The starting design is a nanobody modelled against a thioesterase from Bacillota. Its CDR2 loop and neighbouring framework lie along a target strand, while CDR3 reaches across an adjacent helix. All structures and binding outcomes here are computed, not measured.

Target sequence: MDFTIKPNSQGEISEVVVLDNTAIKMGSGKSPVYATPALVALMENAAILACESQLPEGYNTVGIAINVKHLAATPIGLTVTAKATLVEQDRKKLSFKIEAFDDAGKVGEATHDRFIIESAPFLAKAEAKKDLKK

Starting nanobody: QVQLQESGGGLVQSGGSLRLSCAASRNIDNFYIFGWYRQAPGNQRELVASIRSGGSPGYVDSVKGRFTISRDIAENTVYLQMNSLNPEDTAVYYCKGFYRGSSGAQEYWGKGTQVTVSS

Folding the sequences together gives this model.
Amino acid sequence: MDFTIKPNSQGEISEVVVLDNTAIKMGSGKSPVYATPALVALMENAAILACESQLPEGYNTVGIAINVKHLAATPIGLTVTAKATLVEQDRKKLSFKIEAFDDAGKVGEATHDRFIIESAPFLAKAEAKKDLKK
Amino acid sequence: QVQLQESGGGLVQSGGSLRLSCAASRNIDNFYIFGWYRQAPGNQRELVASIRSGGSPGYVDSVKGRFTISRDIAENTVYLQMNSLNPEDTAVYYCKGFYRGSSGAQEYWGKGTQVTVSS
Repeated sequence: MDFTIKPNSQGEISEVVVLDNTAIKMGSGKSPVYATPALVALMENAAILACESQLPEGYNTVGIAINVKHLAATPIGLTVTAKATLVEQDRKKLSFKIEAFDDAGKVGEATHDRFIIESAPFLAKAEAKKDLKK
Repeated sequence: QVQLQESGGGLVQSGGSLRLSCAASRNIDNFYIFGWYRQAPGNQRELVASIRSGGSPGYVDSVKGRFTISRDIAENTVYLQMNSLNPEDTAVYYCKGFYRGSSGAQEYWGKGTQVTVSS
């Protein structure tokens, strides 16, 4: 069963920069600024919001690629917003362009691919790897 | 269907306190992020506080030290404790949740609660 997501569907999400999502706390650097891994997670959240509400029950998406440029630092206390747009769908593969902004302007951009999956079988296949250690 | 409902708004004198509640119809552990937003007349809605599941709360500078976001899993409720209120805090306050359920992820907004701070 193929699912068609509306062309140019968009998602947007924001969070405040805090110690826990800084590079120094997440171990991706020594600076108390918004971590690149945190930006990646926020960008994925935006892409999820752009598409997953259009899927039938029992389905979600998984990220399979992301290419991110983290262009500027954001200090604790400011807000980062990610905005994702669906730019292509090839059957179950969804491709996004993502931009991120803080209070002062653009701080990042990415390309991101997600794959539509059926939740229970996907988890079961991953769990089956535990049987390989017998 | 997830529902979010705010309560606890009202009129308060400058320097006073209010506690806003956002009651969720589903387990709040299933939300990735909760946010409190506010919108004053003629302005855009702005994020003032956020909290990720399992994470520390975050506050924008204009409310830091005065506002506290917290979660009560047993009551399925997110709170915004607002202290040392001033007239610039006057706005409609909304809670927003980024929910992950069996039907995929979706965002939900409450209907808002008015906070008015008199001088």

Numbering runs sequentially along each chain, without an antibody scheme. Along the strand, binder I33 rests on target I13, binder L47 covers target S14, E15 and V16, and binder S50 hydrogen-bonds to the backbone of that valine. Binder R52 pairs with target E15, and binder S56 bonds to target D20. In CDR3, F98 sits among target I13, N45, I48 and L49, while binder S102 and A105 form backbone hydrogen bonds with target G58 and E52, respectively.

Each candidate is made from the best design so far, called the reference, and compared with it.

## Binder positions 52 and 104

What does R52I/G104N do? The candidate is predicted to bind far more weakly, and is dropped.

In the reference, R52 of CDR2 forms a salt bridge with target E15 and a hydrogen bond with target N45, while G104 of CDR3 only grazes the surface. Isoleucine can make neither bond, a plausible cause of the loss, although the candidate has no reliable pose to inspect.

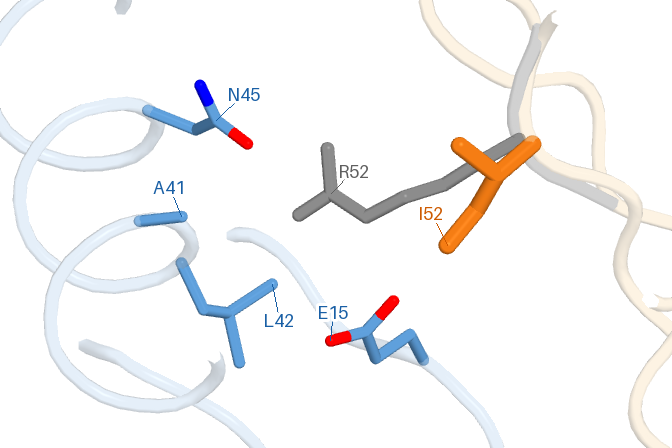
R52I is laid onto the reference pose near target E15, L42 and N45, with the old side chain gray, the new one orange and target residues blue. Throughout, dashed lines are the polar contacts of just the one model drawn; the text goes by what most predictions agree on, which may be fewer bonds.

## Trading aromatic rings

How does Y32F/F98Y fare? Predicted binding is tighter, and the candidate becomes the reference.

In CDR1, Y32 only brushes target N45, whereas F32 packs against both N45 and I13. In CDR3, Y98 keeps target I13 and L49 but gives up N45 and I48. Removing the hydroxyl at binder position 32 may let that ring settle onto the nonpolar I13, though the two mutations share the credit.

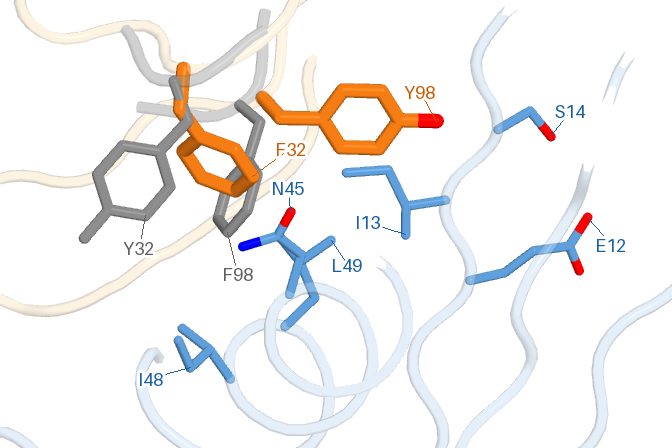
Y32F and F98Y are shown with target I13, N45, I48 and L49.

## The end of CDR2

What about G58A/Y59I? This pair is predicted to bind more tightly, so both mutations carry forward.

Binder G58 scarcely reaches target V16 and V18, but alanine's methyl group packs on both, a natural match for two valines. Binder I59 stays as peripheral as the tyrosine it replaces. Nearby, binder V60 now rests on target V16, and binder D61 gains a backbone-to-backbone hydrogen bond with target G77. The whole segment seems to sit better.

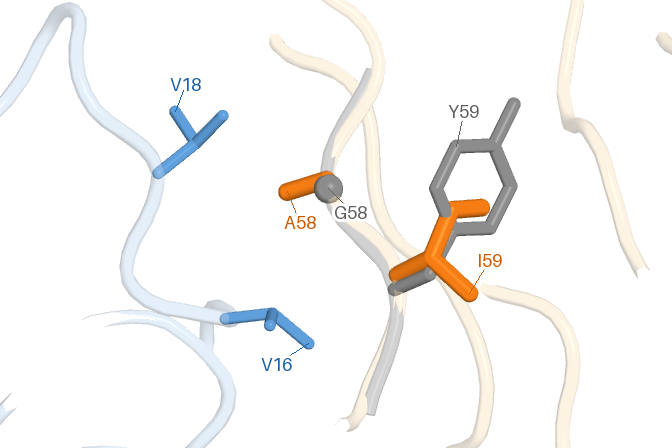
G58A and Y59I appear beside target V16 and V18.

## Binder positions 58 and 100

Where does A58Y/R100L lead? It leads to far weaker predicted binding, and the reference stays.

The binder's CDR3 residue R100 packs on target I48 and forms a salt bridge with target E52, despite lying near the positive target R114. Leucine cannot keep that bridge, and tyrosine may be too large for alanine's place on target V16 and V18. With no dependable pose, either explanation remains possible.

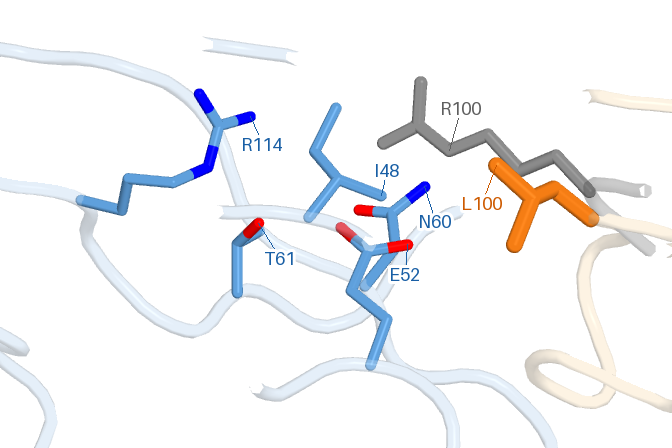
R100L is shown with target I48, E52 and R114.

## Binder positions 32 and 103

What happens with F32Y/S103G? The nanobody is predicted to bind much more weakly, so neither mutation is kept.

Binder Y32 retains target I13 and N45 but lacks the contact with L49 that F32 makes in this reference. In CDR3, G103 skims the target, as serine does. Binder Y98 gains target N45, but binder R100 loses its salt bridge to target E52. The added hydroxyl or a more flexible loop could be responsible.

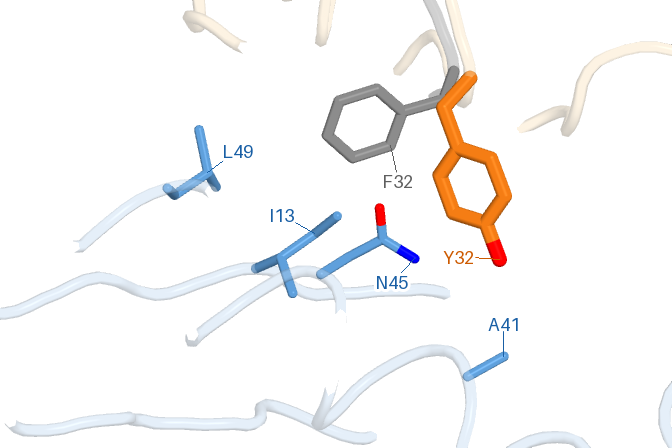
F32Y appears among target I13, A41, N45 and L49.

## Binder positions 59 and 98

What if I59Y/Y98F restores two starting residues? Binding is predicted to be far weaker, and the reference stands.

The direct contacts do not explain it: binder residue 59 still grazes target V16 and G77, and the ring at binder 98 still covers target I13 and L49. Binder D61 does lose its backbone bond to target G77, which hints that position 59 influences the neighbouring backbone.

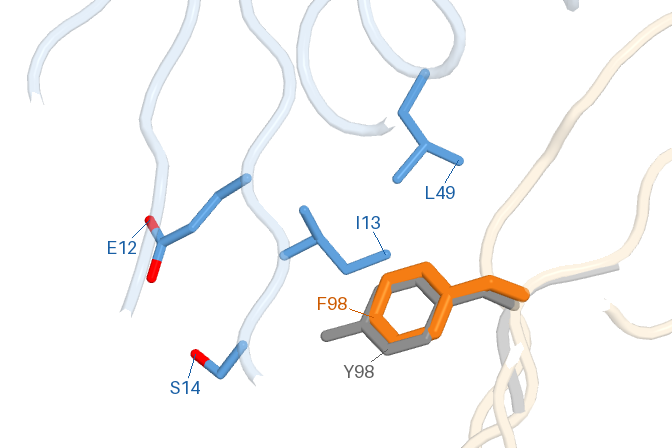
Y98F is drawn with target E12, I13, S14 and L49.

## Two arginines

How does R52A/R100I compare? It is predicted to bind far more weakly and is set aside.

Alanine cannot reproduce the bonds from binder R52 to target E15 and N45, nor can isoleucine replace the salt bridge from binder R100 to target E52. No trustworthy pose emerges. Taking away the partners of both glutamates is a likely cause, but the separate costs are unknown.

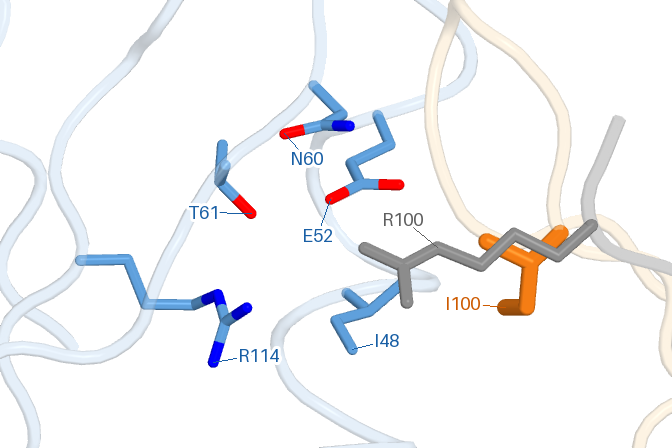
R100I is overlaid on the reference pose beside target I48, E52 and R114.

## Binder positions 56 and 103

What comes of S56R/S103H? The candidate is expected to bind more weakly, and is not kept.

In CDR2, S56 hydrogen-bonds to target D20. Arginine turns this into a salt bridge but also brings its charge close to target K25. Binder H103 packs on target E57, where serine merely brushes E52 and S53. Repulsion from the lysine may outweigh these new contacts.

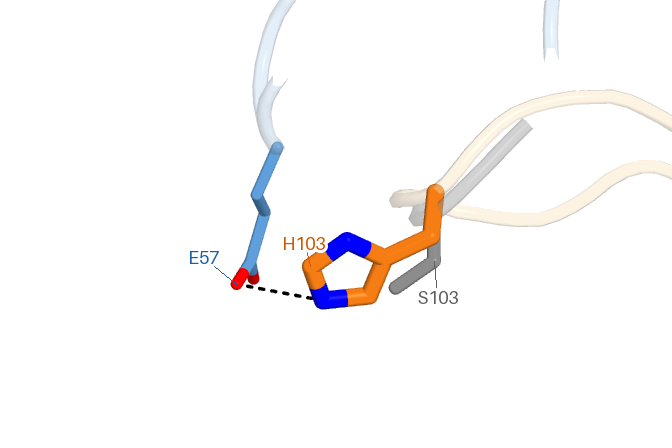
S103H is shown next to target E57.

## Binder positions 58 and 105

How does the nanobody take A58W/A105Q? Predicted binding weakens greatly, leaving the reference in place.

Binder W58 still packs on target V16 and V18, while Q105 in CDR3 loses alanine's light touch on the helix. The pose shifts: binder L47 leaves target S14 and E15, and binder S50 loses its bond to target V16. The bulky tryptophan may be levering the nanobody away from the strand.

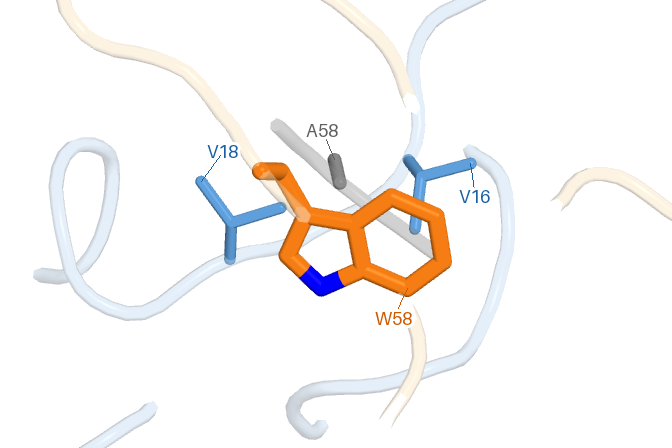
A58W is drawn against target V16 and V18.

## Binder positions 50 and 105

What is the effect of S50K/A105Y? This candidate is predicted to bind much more weakly and is discarded.

In the reference, the short S50 of CDR2 bonds to the backbone of target V16, and binder A105 lies lightly against target I48, L49, E52 and S53. Both replacements are much larger, so crowding is plausible, though the modelled placement is too uncertain to show it.

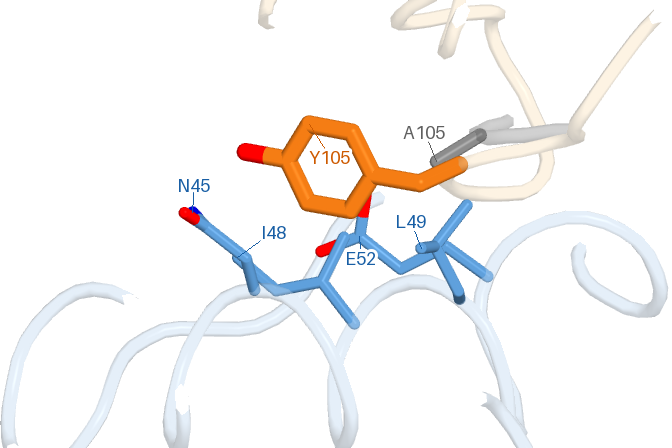
A105Y is laid onto the reference pose near target N45, I48, L49 and E52.

## Binder positions 56 and 105

And S56N/A105F? Far weaker binding is predicted, so the reference holds.

Asparagine could in principle keep the hydrogen bond from binder S56 to target D20. Phenylalanine puts a rigid ring where binder A105 has only a methyl group beside the target helix. That makes the ring the likelier problem, but there is no convincing pose to confirm it.

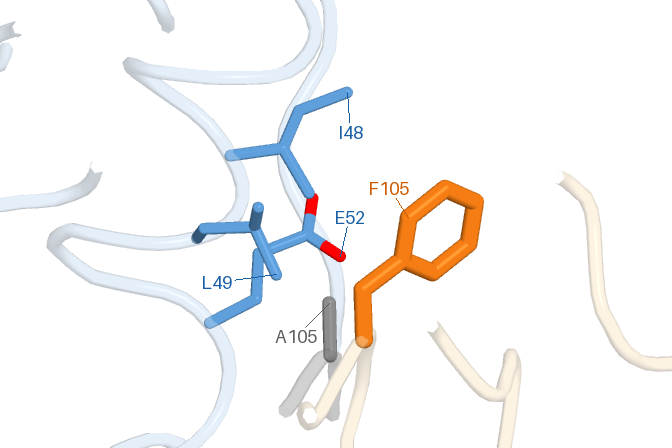
A105F appears with target I48, L49 and E52.

## Two asparagines

What does S56N/R100N give? It is predicted to bind more weakly, and neither mutation carries forward.

Binder N56 keeps serine's hydrogen bond and packing with target D20, which strengthens the suspicion against A105F in the previous candidate. Binder N100 makes no stable contact, giving up target I48 and the salt bridge to E52. Binder A105 gains a backbone bond to that glutamate, apparently too little to compensate.

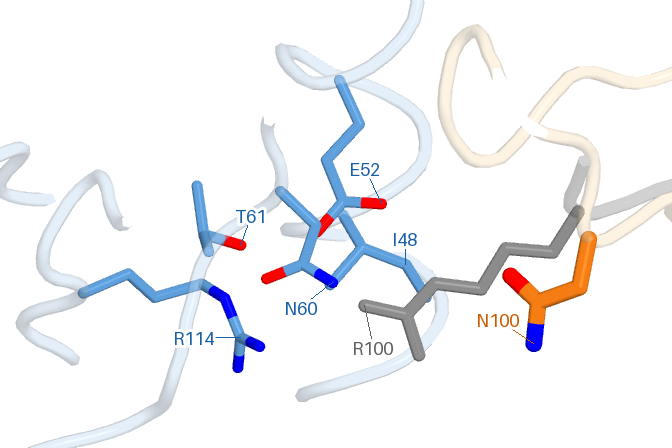
R100N is shown near target I48, E52 and R114.

## Binder positions 98 and 105

How does Y98A/A105Q turn out? The prediction is for much weaker binding, and the candidate is dropped.

Binder A98 keeps target L49 but no longer reaches I13, while binder Q105 packs on target I48 and E52. Some contacts form elsewhere, yet binder F32 also leaves target I13, and binder R100 loses its salt bridge. Uncovering I13 and disturbing that bridge may together explain the result.

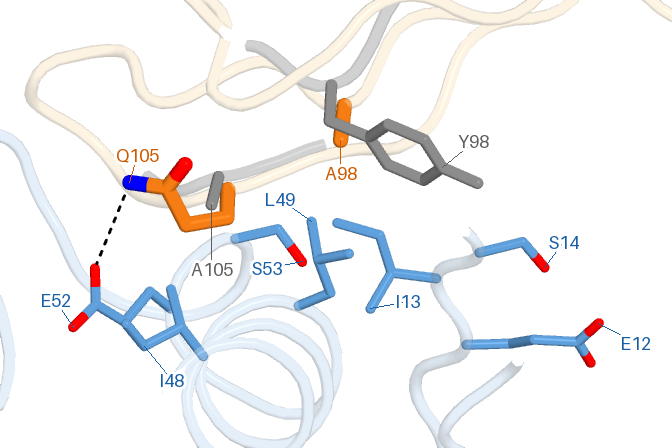
Y98A and A105Q are drawn with target I13, I48, L49 and E52.

## Binder positions 33 and 103

What follows from I33M/S103Q? The candidate is predicted to bind more tightly and takes over as the reference.

In CDR1, the longer, flexible M33 keeps isoleucine's contact with target I13 and extends to E15. Binder Q103 still only skims the surface, but nearby A105 now packs on target L49 and forms a backbone hydrogen bond with target E52. Either mutation could contribute.

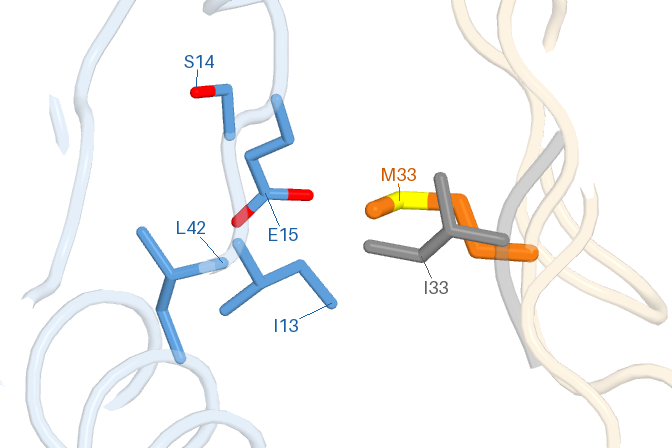
I33M is shown with target I13, S14, E15 and L42.

## Binder positions 33 and 104

Where does M33I/G104S land? It is predicted to bind far more weakly, so the reference is retained.

Binder I33 loses methionine's reach to target E15. Binder S104 gains packing on target S53, but its neighbours suffer: S102 loses its backbone bond to target G58, and A105 lets go of target L49 and E52. Glycine may permit a loop shape that serine disfavors, although the change at 33 could matter too.

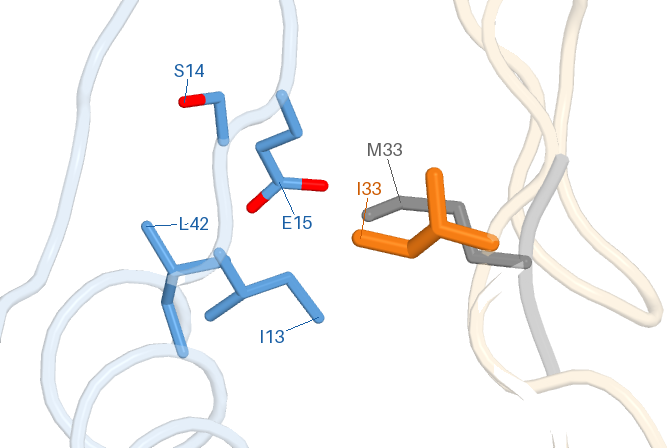
M33I appears beside target I13, S14, E15 and L42.

## Binder positions 98 and 103

What does Y98D/Q103S change? Predicted binding stays about the same, and the reference remains.

Binder D98 touches target I13 but not L49, and binder S103 grazes only target E57. Binder S102 loses its backbone bond, and A105 its packing on target L49. Meanwhile, binder F32 spreads onto target I48 and L49, perhaps covering for the missing ring.

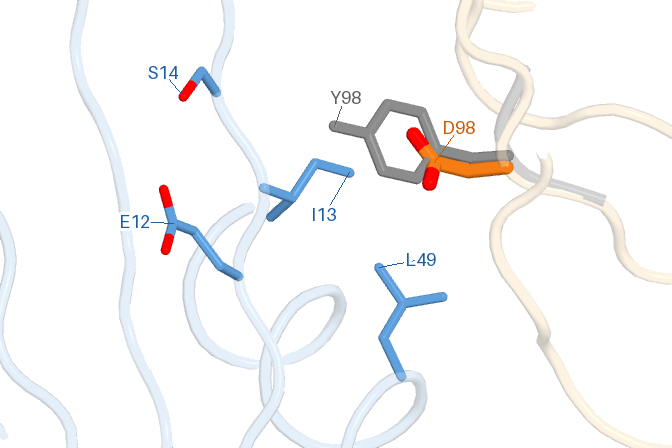
Y98D is drawn near target E12, I13, S14 and L49.

## Two branched side chains

How does A58I/Q103V perform? The nanobody is predicted to bind much more weakly, and both mutations are left behind.

Isoleucine suits target V16 and V18 chemically, but like tyrosine and tryptophan it may exceed the room available to binder A58. Binder Q103 makes only glancing contacts, though valine could alter its loop. The pose is too uncertain to separate these ideas.

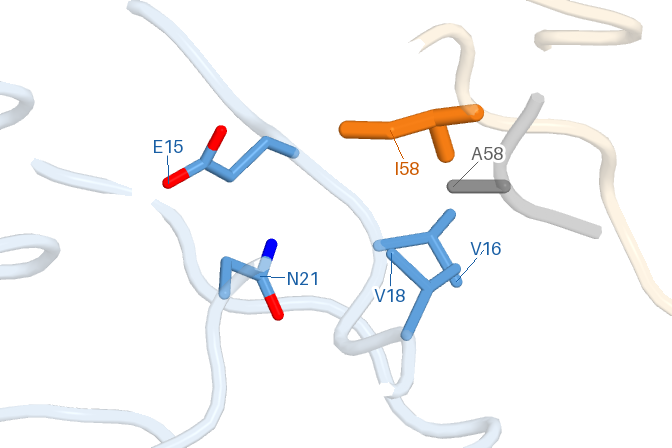
A58I is shown with target E15, V16, V18 and N21.

## Binder positions 59 and 102

What about I59T/S102R? It is predicted to bind about as tightly as the reference, which is kept.

Binder T59 brushes target V16 and G77, just as isoleucine does. Binder R102 gains a salt bridge with target E57 but lacks serine's backbone bond to target G58, while binder Q103 adds a bond to the backbone of target S53. The gains and the loss appear to cancel.

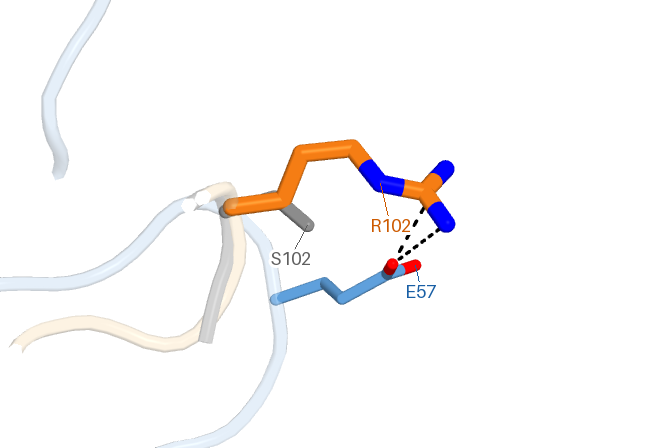
S102R appears next to target E57.

## What the predictions favor

The best design overall is the I33M/S103Q candidate, which carries Y32F/I33M/G58A/Y59I/F98Y/S103Q and is predicted to bind far more tightly than the start.

Its sequence: QVQLQESGGGLVQSGGSLRLSCAASRNIDNFFMFGWYRQAPGNQRELVASIRSGGSPAIVDSVKGRFTISRDIAENTVYLQMNSLNPEDTAVYYCKGYYRGSQGAQEYWGKGTQVTVSS

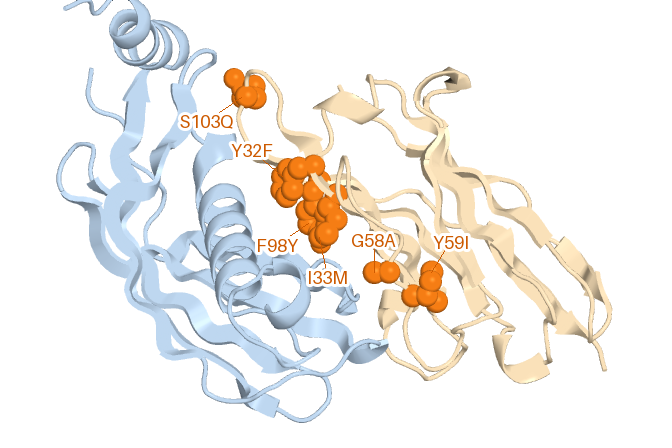
The final complex has the target in pale blue and the binder in pale orange, with side chains that differ from the start as orange spheres.

Because the mutations come in pairs, preferences at single positions are inferences. The predictions favor nonpolar cover for target I13, supplied by binder F32 and M33 alongside Y98, whose ring appears replaceable in some settings. They also favor arginines at binder 52 and 100, paired with target E15 and E52.

Along the strand, the favored binder has L47 and V60 for packing, small hydrogen-bonding residues at 50 and 56, and alanine at 58 against target V16 and V18. Isoleucine or threonine at binder 59 is compatible with the backbone bond to target G77. Over the helix, binder G104 and A105 seem best left small.

The predictions argue against bulk at binder 50, 58 or 105, against removing either arginine, and against placing positive charge near target K25. An added contact is not enough by itself: the favored changes extend the packing while preserving the surrounding salt bridges and the backbone bonds along the strand.